The chemical problem at this site was one of mixed character. Part of the surface is greasy: F131, A134, L135 and V139 on a helix, with L14 on a neighbouring strand. Around it lies polar and charged ground: E9, N10, N11 and K12 in one loop, N150, G151 and K152 in another, R49 on a strand, and M1 and D3 near the chain start. A binder had to fill the greasy part closely without leaving the polar rim unanswered. The target was a thioredoxin domain-containing protein from an unclassified Candidatus Saccharibacteria, and the binder was a nanobody, numbered here sequentially along its chain. Every structure described here, and every gain, loss or tie, is a computed estimate and not a laboratory measurement.

Target, thioredoxin domain-containing protein: MADHTKGSENNKILLIEYGDYQCPSCSGAYPNVNTLMEEYGDDVTLVFRNFPLTAIHPNARAAAAVAEAAGLQGKFWEMHDKLYVSQNDWSGLDASKRTTVFNSYAQDLGLDMDKFNADVAGKEAGQKINFDMALGKSVDVAATPTFFLNGKKLDDATSSAIVQGDLTAIKAQLDELIKK
Starting nanobody, the first incumbent: QVQLVESGGGSVQAGGSLRLSCAASGQTSSIGDMGWFRQAPGKEREGVAALTSSGGFTYYADSVKGRFTVSLDNAKNTVYLQMNSLKPEDTALYYCAALNRKGVLTPLPSLYDYWGQGTQVTVSA

Here is the predicted structure of the unmutated complex.
């Protein structure tokens, strides 16, 4: 299963995020991860992997499928962005209303809607989500967001600071890795 | 220290098969994920396949998916790359690499800590 990456593919620093589009902490981290990638994208490759917490977030898996389906038309990151930016608009909706909202996002992105609707329910999106969840579980992901830096899980303090917009600790770690 | 030794390279006609082996020795308890990379003349090194130390998760580059299979023999600390339906564009120096972290599953060569010397694969038209 191909990963969704941002930043140069030749970078020697890898930041992996396991995320849930319905998770408030993930929405909180989203703009701060973007700021980090704007500054560090020439040195750091970001990978996003799905980890929908379906027991507590009833729309999370549907949102993940929407992002993956958009990815099959080359618009993963645009849909990823839209889902987090607009989280409050869809998070509390029932299934029929959230589907209407998600379709409006796909239309705004100019997607082929017949293909999009087929892919949202399709095998490829489901398999990618299941693959990401199983891989996350195998490395003890239990909550979102969970970050790994070059394969090592970030400590709770650094992760919480990213959620809150204090990038001091993560930048110090990145700067140290870049100098090596 | 970890040493990786590739074997099984050679020349084959298009449509043929080869099986590469990578034997790990030394401080093998520090090895997590393992992968196969290749470098064709004039090109940068690229990821071909990777797997976690358990062998439960695999990655394949799009160009080899369905044709190549990576597998692991934990008892022998040996990784294999079965290459079927070989094409002239598969011609390259093939490298085995190992990462000292588990569950990363990355095609990025810069993340890998240990590298073999490489084994040549040549596919004639």
């Amino acid at each position: 299963m191909a990963d969704h990456t941002k930043g140069s593919e030749n970078n020697k620093i890898l930041l992996i995020e396991y995320g849930d589009y319905q998770c408030p902490s993930c929405s909180g981290a989203y703009p701060n991860v973007n700021t980090l990638m704007e500054e560090y994208g020439d040195d750091v490759t970001l990978v996003f992997r799905n980890f929908p917490l379906t027991a507590i977030h009833p729309n999370a898996r549907a949102a993940a499928a929407v992002a993956e389906a958009a990815g099959l038309q080359g618009k993963f990151w645009e849909m990823h962005d839209k889902l987090y930016v607009s989280q409050n608009d869809w998070s509390g909706l029932d299934a029929s209303k959230r589907t209407t909202v998600f379709n409006s996002y796909a239309q705004d992105l100019g997607l082929d809607m017949d293909k999009f609707n087929a892919d949202v329910a399709g095998k490829e999106a489901g398999q990618k989500i299941n693959f990401d969840m199983a891989l996350g579980k195998s490395v003890d992901v239990a909550a979102t967001p969970t970050f790994f830096l070059n394969g090592k899980k970030l400590d709770d303090a650094t992760s919480s600071a990213i959620v809150q917009g204090d990038l001091t600790a993560i930048k110090a770690q990145l700067d140290e890795l870049i100098k090596k | 220290q970890v040493q990786l030794v590739e074997s099984g390279g050679g020349s084959v006609q298009a449509g043929g098969s080869l099986r590469l082996s990578c034997a790990a020795s030394g401080q093998t308890s520090s090895i997590g994920d393992m992968g196969w990379f290749r470098q064709a003349p004039g090109k940068e090194r690229e990821g071909v396949a990777a797997l976690t130390s358990s062998g439960g998760f695999t990655y394949y580059a799009d160009s080899v998916k369905g044709r190549f299979t990576v597998s692991l023999d934990n008892a022998k600390n040996t990784v294999y790359l079965q290459m079927n339906s070989l094409k002239p564009e598969d011609t390259a120096l093939y490298y085995c690499a190992a990462l000292n972290r588990k569950g990363v599953l990355t095609p990025l060569p810069s993340l890998y800590d240990y590298w073999g010397q490489g084994t040549q694969v040549t596919v004639s038209a």

The first candidate carried L105Y/L108F, both in CDR3. In the incumbent, L105 lay against the target's F131 and L135, while L108 sat over E9 and T45. The candidate scored far below the incumbent, which stayed in place. The model settled on no reliable placement for either new ring, so there were no contacts to interpret. Two leucines had become larger aromatics at once, and this result could not say which mattered more.

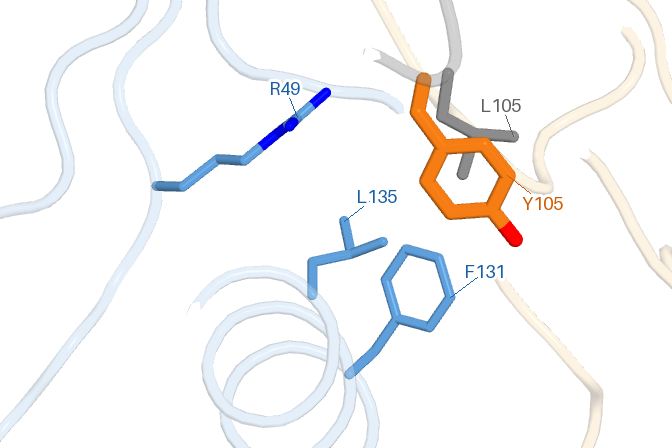
Close-up of L105Y, with the old side chain in gray, the new one in orange and the target's R49, F131 and L135 in blue. Here and below, any dashes link polar atoms that lie close in one sampled model; a bond that most other predictions lack is treated as absent in the text.

The edit Y59Q fell in CDR2, at the edge of the interface, where Y59 made only slight contact with the target's M1. This candidate ranked better and became the incumbent. The side chain of Q59 was modelled in hydrogen bonds to the backbone of M1 and to D3, and it also rested against M1. A likely reason is that a polar amide suited this polar edge better than a ring that had found little to hold.

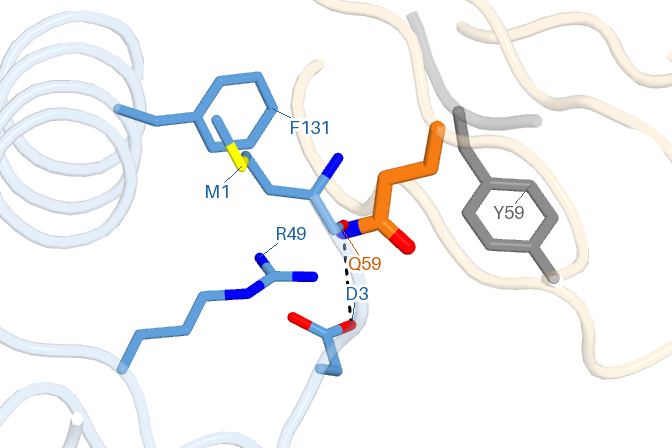
Close-up of Y59Q, with the target's M1, D3, R49 and F131.

V104L/S110H changed two CDR3 positions. V104 held R49 through a backbone hydrogen bond and touched G151; the side chain of S110 hydrogen-bonded to the backbone of N11 and lay against K12. The pair was predicted to diminish binding by a large margin, and the incumbent stood. L104 kept the backbone bond and reached L14 and N150, and H110 found a hydrogen bond to N10. Elsewhere, though, E44 lost its own bond to N10, and T106 and L108 both came away from L14. Perhaps the added bulk displaced its neighbours, but the two edits could not be separated.

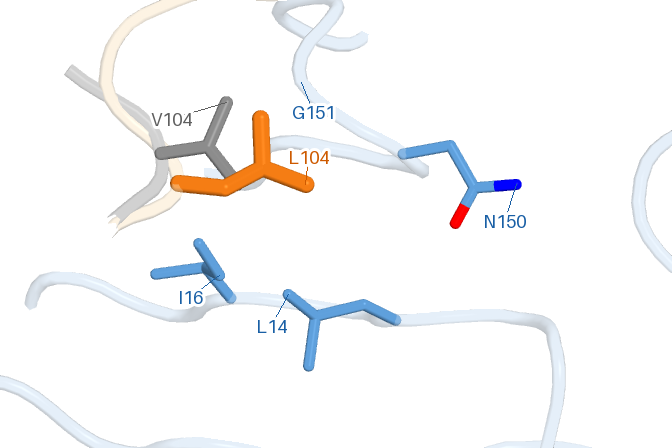
Close-up of V104L, with the target's L14, I16, N150 and G151.

L105Y was then tried alone. L105 touched F131 and L135, and its backbone also hydrogen-bonded to R49. The candidate ranked far worse, so the incumbent was kept. Y105 still lay against F131 and L135, but the bond to R49 now came from the backbone of G103. The likely problem was size and polarity: tyrosine is bulkier than leucine and brings a hydroxyl to a greasy patch. This showed that L105Y was costly by itself, without clearing its earlier partner.

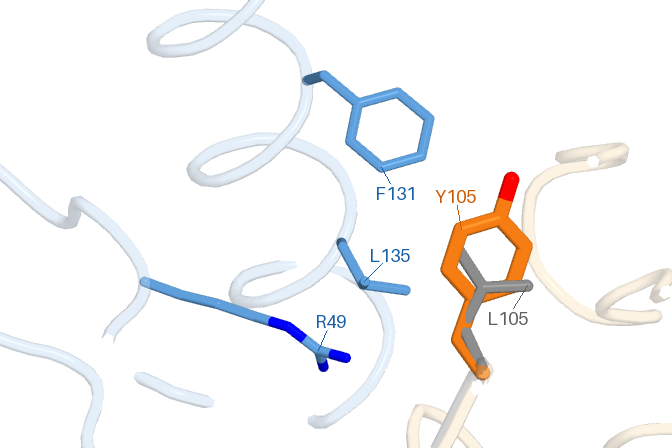
Close-up of L105Y as a single edit, with the target's R49, F131 and L135.

L111V shortened a CDR3 side chain that, as leucine, rested on L14 and N150. The candidate scored below the incumbent, which remained. V111 made only light contact with K12, L14 and N150. Valine is smaller than leucine, and it probably filled the space less well.

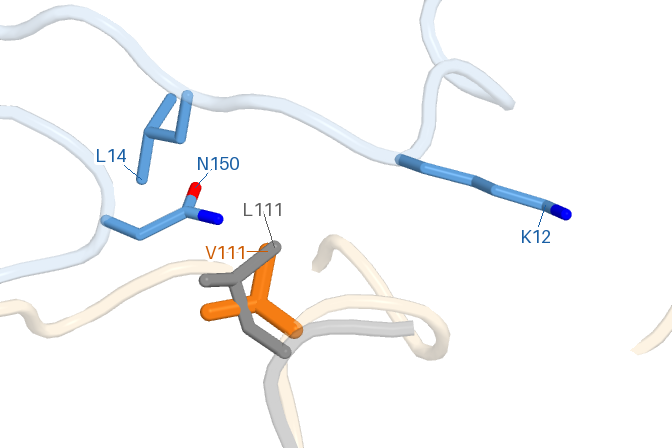
Close-up of L111V, with the target's K12, L14 and N150.

K102M replaced a charged CDR3 side chain with a greasy one. K102 had only a glancing contact with V139. The candidate ranked level with the incumbent, which was retained. M102 made the same faint contact, so little seemed to depend on this side chain, charged or not.

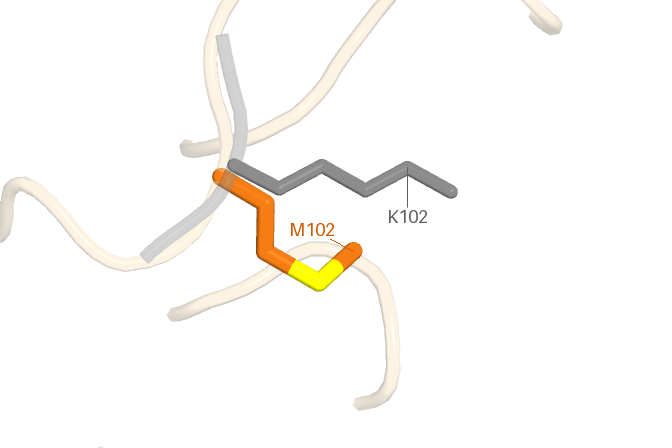
Close-up of K102M, where no target residue is close enough to be drawn.

G103A added a single methyl group in CDR3. G103 sat lightly near Y18, R49, L135 and V139. The candidate was predicted to diminish binding severely, and the incumbent held. A103 actually pressed more firmly on L135, so the contacts did not explain the loss. One inference is that the loop needed glycine's lack of a side chain, either for space or for backbone freedom.

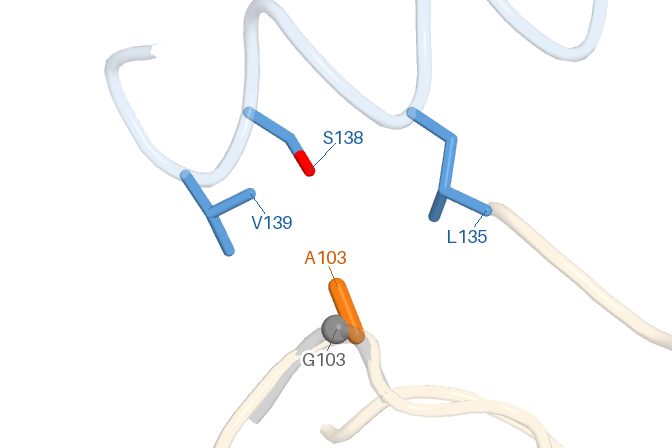
Close-up of G103A, with the target's L135, S138 and V139.

L108F isolated the other half of the first pair. By now L108 touched L14 as well as E9 and T45. The candidate ranked worse, though not drastically so, and the incumbent stayed. F108 met the same three residues, but T106 lost L14, and L111 gave up N150 while picking up K12. The larger ring may have crowded the loop around it. Each half of the first pair had now scored below the incumbent separately, L105Y by the wider margin.

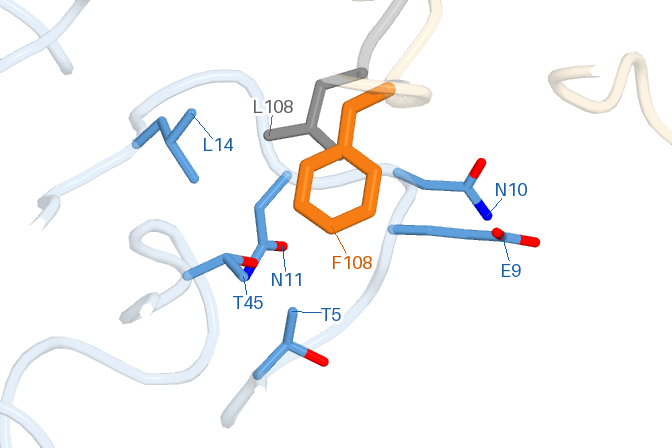
Close-up of L108F, with the target's T5, E9, N10, N11, L14 and T45.

F57K put a charge in CDR2 where an aromatic ring had been. F57 lay across F131, A134, L135 and S138 on the target's helix. The candidate scored far below the incumbent, which was unchanged. No dependable placement was found for K57. Lysine's charge is a poor match for so greasy a patch, which probably accounts for the loss.

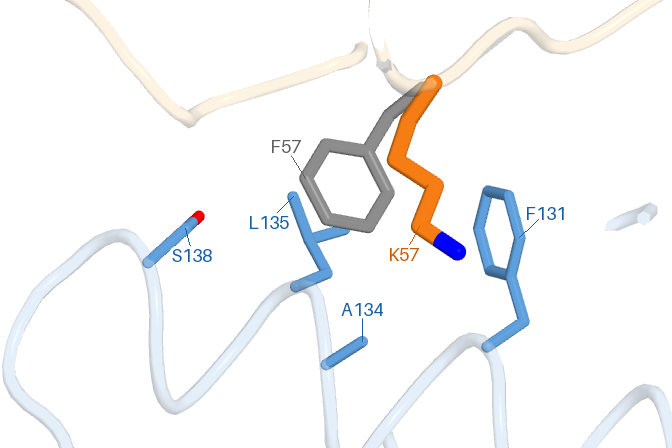
Close-up of F57K, the variant laid onto the earlier design's pose, with the target's F131, A134, L135 and S138.

S110A removed a hydroxyl from CDR3. The side chain of S110 hydrogen-bonded to the backbone of N11 and touched K12. The candidate was predicted to boost binding and became the incumbent, now carrying Y59Q and S110A. A110 kept K12 but had no bond to N11. The contact list alone would not have suggested a gain; perhaps the lost bond had been worth little once the cost of burying a polar group was counted.

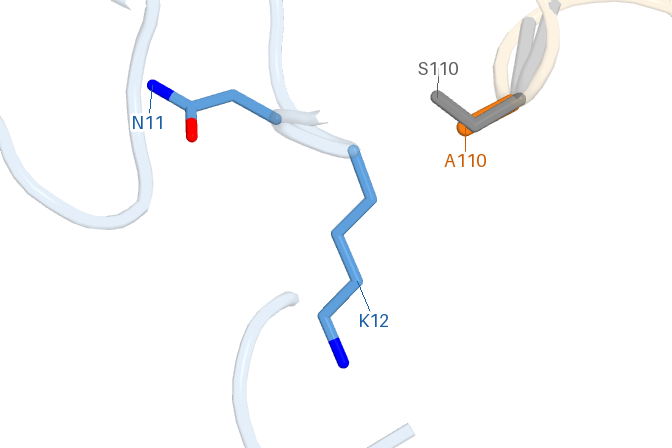
Close-up of S110A, with the target's N11 and K12.

L99M/P109K paired two more CDR3 edits. L99 had no steady contact with the target, and P109 only brushed E9. The candidate ranked better, and both edits were carried forward. M99 still touched nothing steadily, while the side chain of K109 hydrogen-bonded to N10 and the neighbouring P107 came to rest against E9. A long, polar lysine plausibly suited this polar loop, but the edits were never tested apart, so L99M may have contributed too.

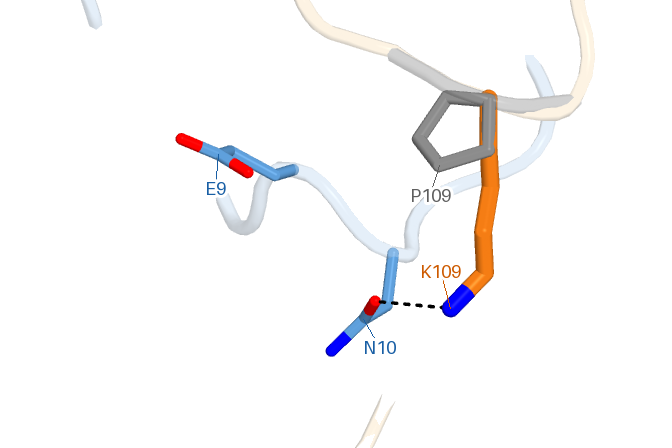
Close-up of P109K, with the target's E9 and N10.

V104Y/A110G enlarged one CDR3 side chain and trimmed another. V104 offered its backbone hydrogen bond to R49, and A110 touched K12. The candidate ranked far worse, and the incumbent stayed. Neither new residue received a trustworthy placement. Tyrosine's much greater size is one plausible cause, but the glycine came with it and could not be ruled out.

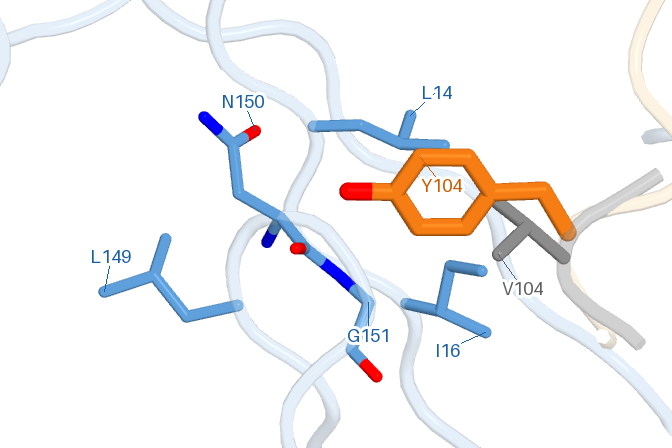
Close-up of V104Y, with the target's L14, I16, L149, N150 and G151.

F57M/R101K joined an edit in CDR2 to one in CDR3. F57 covered F131, A134 and L135; the side chain of R101 hydrogen-bonded to the backbone of N150 and lay against G151 and K152. The candidate scored below the incumbent, which was kept. M57 covered the same three residues, whereas K101 lost the hydrogen bond and K152, touching only N150 and G151. P107 also left E9. The lost bond offers a possible reason, but the blame could not be divided between the edits.

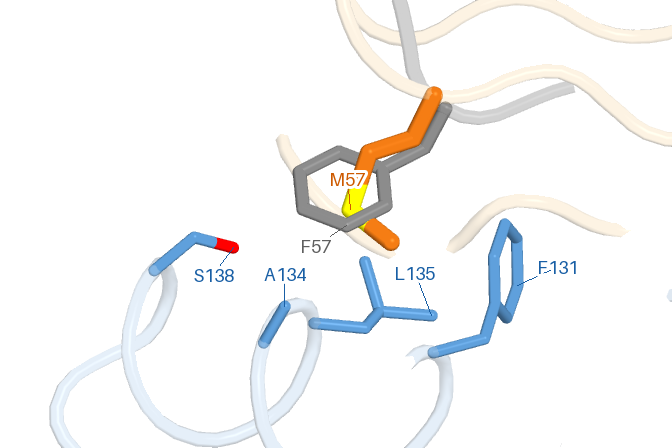
Close-up of F57M, with the target's F131, A134, L135 and S138.

L111F enlarged the position that valine had earlier shortened. L111 rested on L14 and N150. The candidate was predicted to diminish binding greatly, leaving the incumbent in place. F111 touched more of the target, adding K12 and I13, yet R101 lost K152, P107 lost E9 and L108 lost L14. The ring was probably too large for the space, gaining contacts of its own at its neighbours' expense.

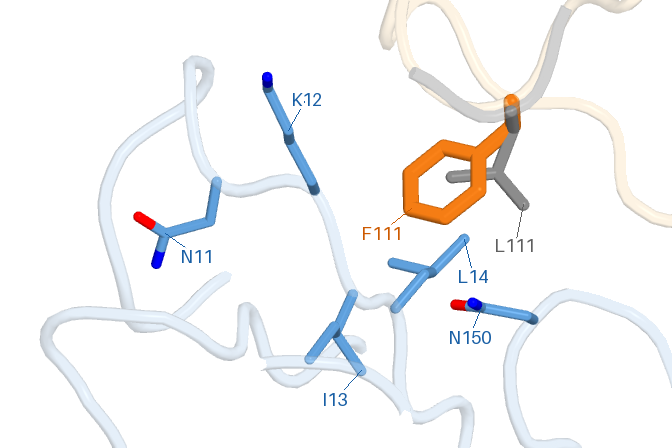
Close-up of L111F, with the target's N11, K12, I13, L14 and N150.

A110P set a rigid ring at the CDR3 position where A110 touched K12. The candidate ranked far worse, and the incumbent stood. P110 had no reliable placement. Proline restricts the backbone, and the loop may not have tolerated that here.

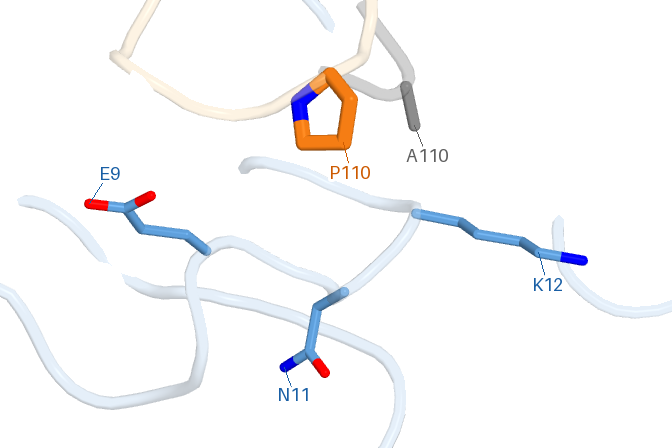
Close-up of A110P, the variant laid onto the earlier design's pose, with the target's E9, N11 and K12.

The overall best was therefore the incumbent carrying Y59Q/L99M/P109K/S110A, which ranked far better than the starting nanobody. Its interface was modelled with confidence.

Best design: QVQLVESGGGSVQAGGSLRLSCAASGQTSSIGDMGWFRQAPGKEREGVAALTSSGGFTQYADSVKGRFTVSLDNAKNTVYLQMNSLKPEDTALYYCAAMNRKGVLTPLKALYDYWGQGTQVTVSA

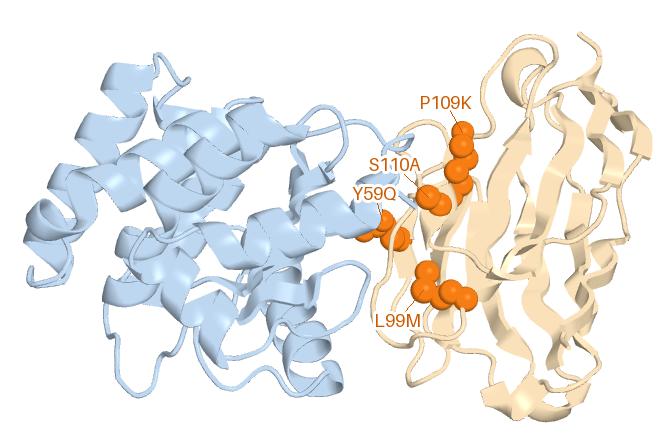
The whole final complex, with the target in pale blue, the binder in pale orange and the side chains that differ from the start as orange spheres.

For this target, the predictions favor a greasy core of closely fitted side chains. F57 and L105 cover the helix around F131 and L135. Lysine at 57 and tyrosine at 105 each fared far worse alone; methionine at 57 was seen only alongside R101K, so its own effect is unknown. L108 and L111 meet the L14 side, and leucine is favored at both: phenylalanine lost at each, and valine lost at 111.

Around that core, the loop itself seems to matter. Glycine is favored at 103 over alanine. At 110, small alanine beat serine and proline did badly, while histidine and glycine were tried only in losing pairs. V104 supplies a backbone bond to R49, and both larger replacements lost, though always with a second edit present.

At the rim, polar side chains are favored where they can reach a partner: Q59 toward M1 and D3, and probably K109 toward N10. R101 is worth keeping for its bond to the backbone of N150, though its value was not isolated. Position 102 appears free to vary, at least between lysine and methionine. What to avoid is charge against the helix patch, extra bulk in the tightly fitted parts of CDR3, and the assumption that more contacts mean stronger predicted binding: F111 and A103 both gained contacts and still ranked far worse.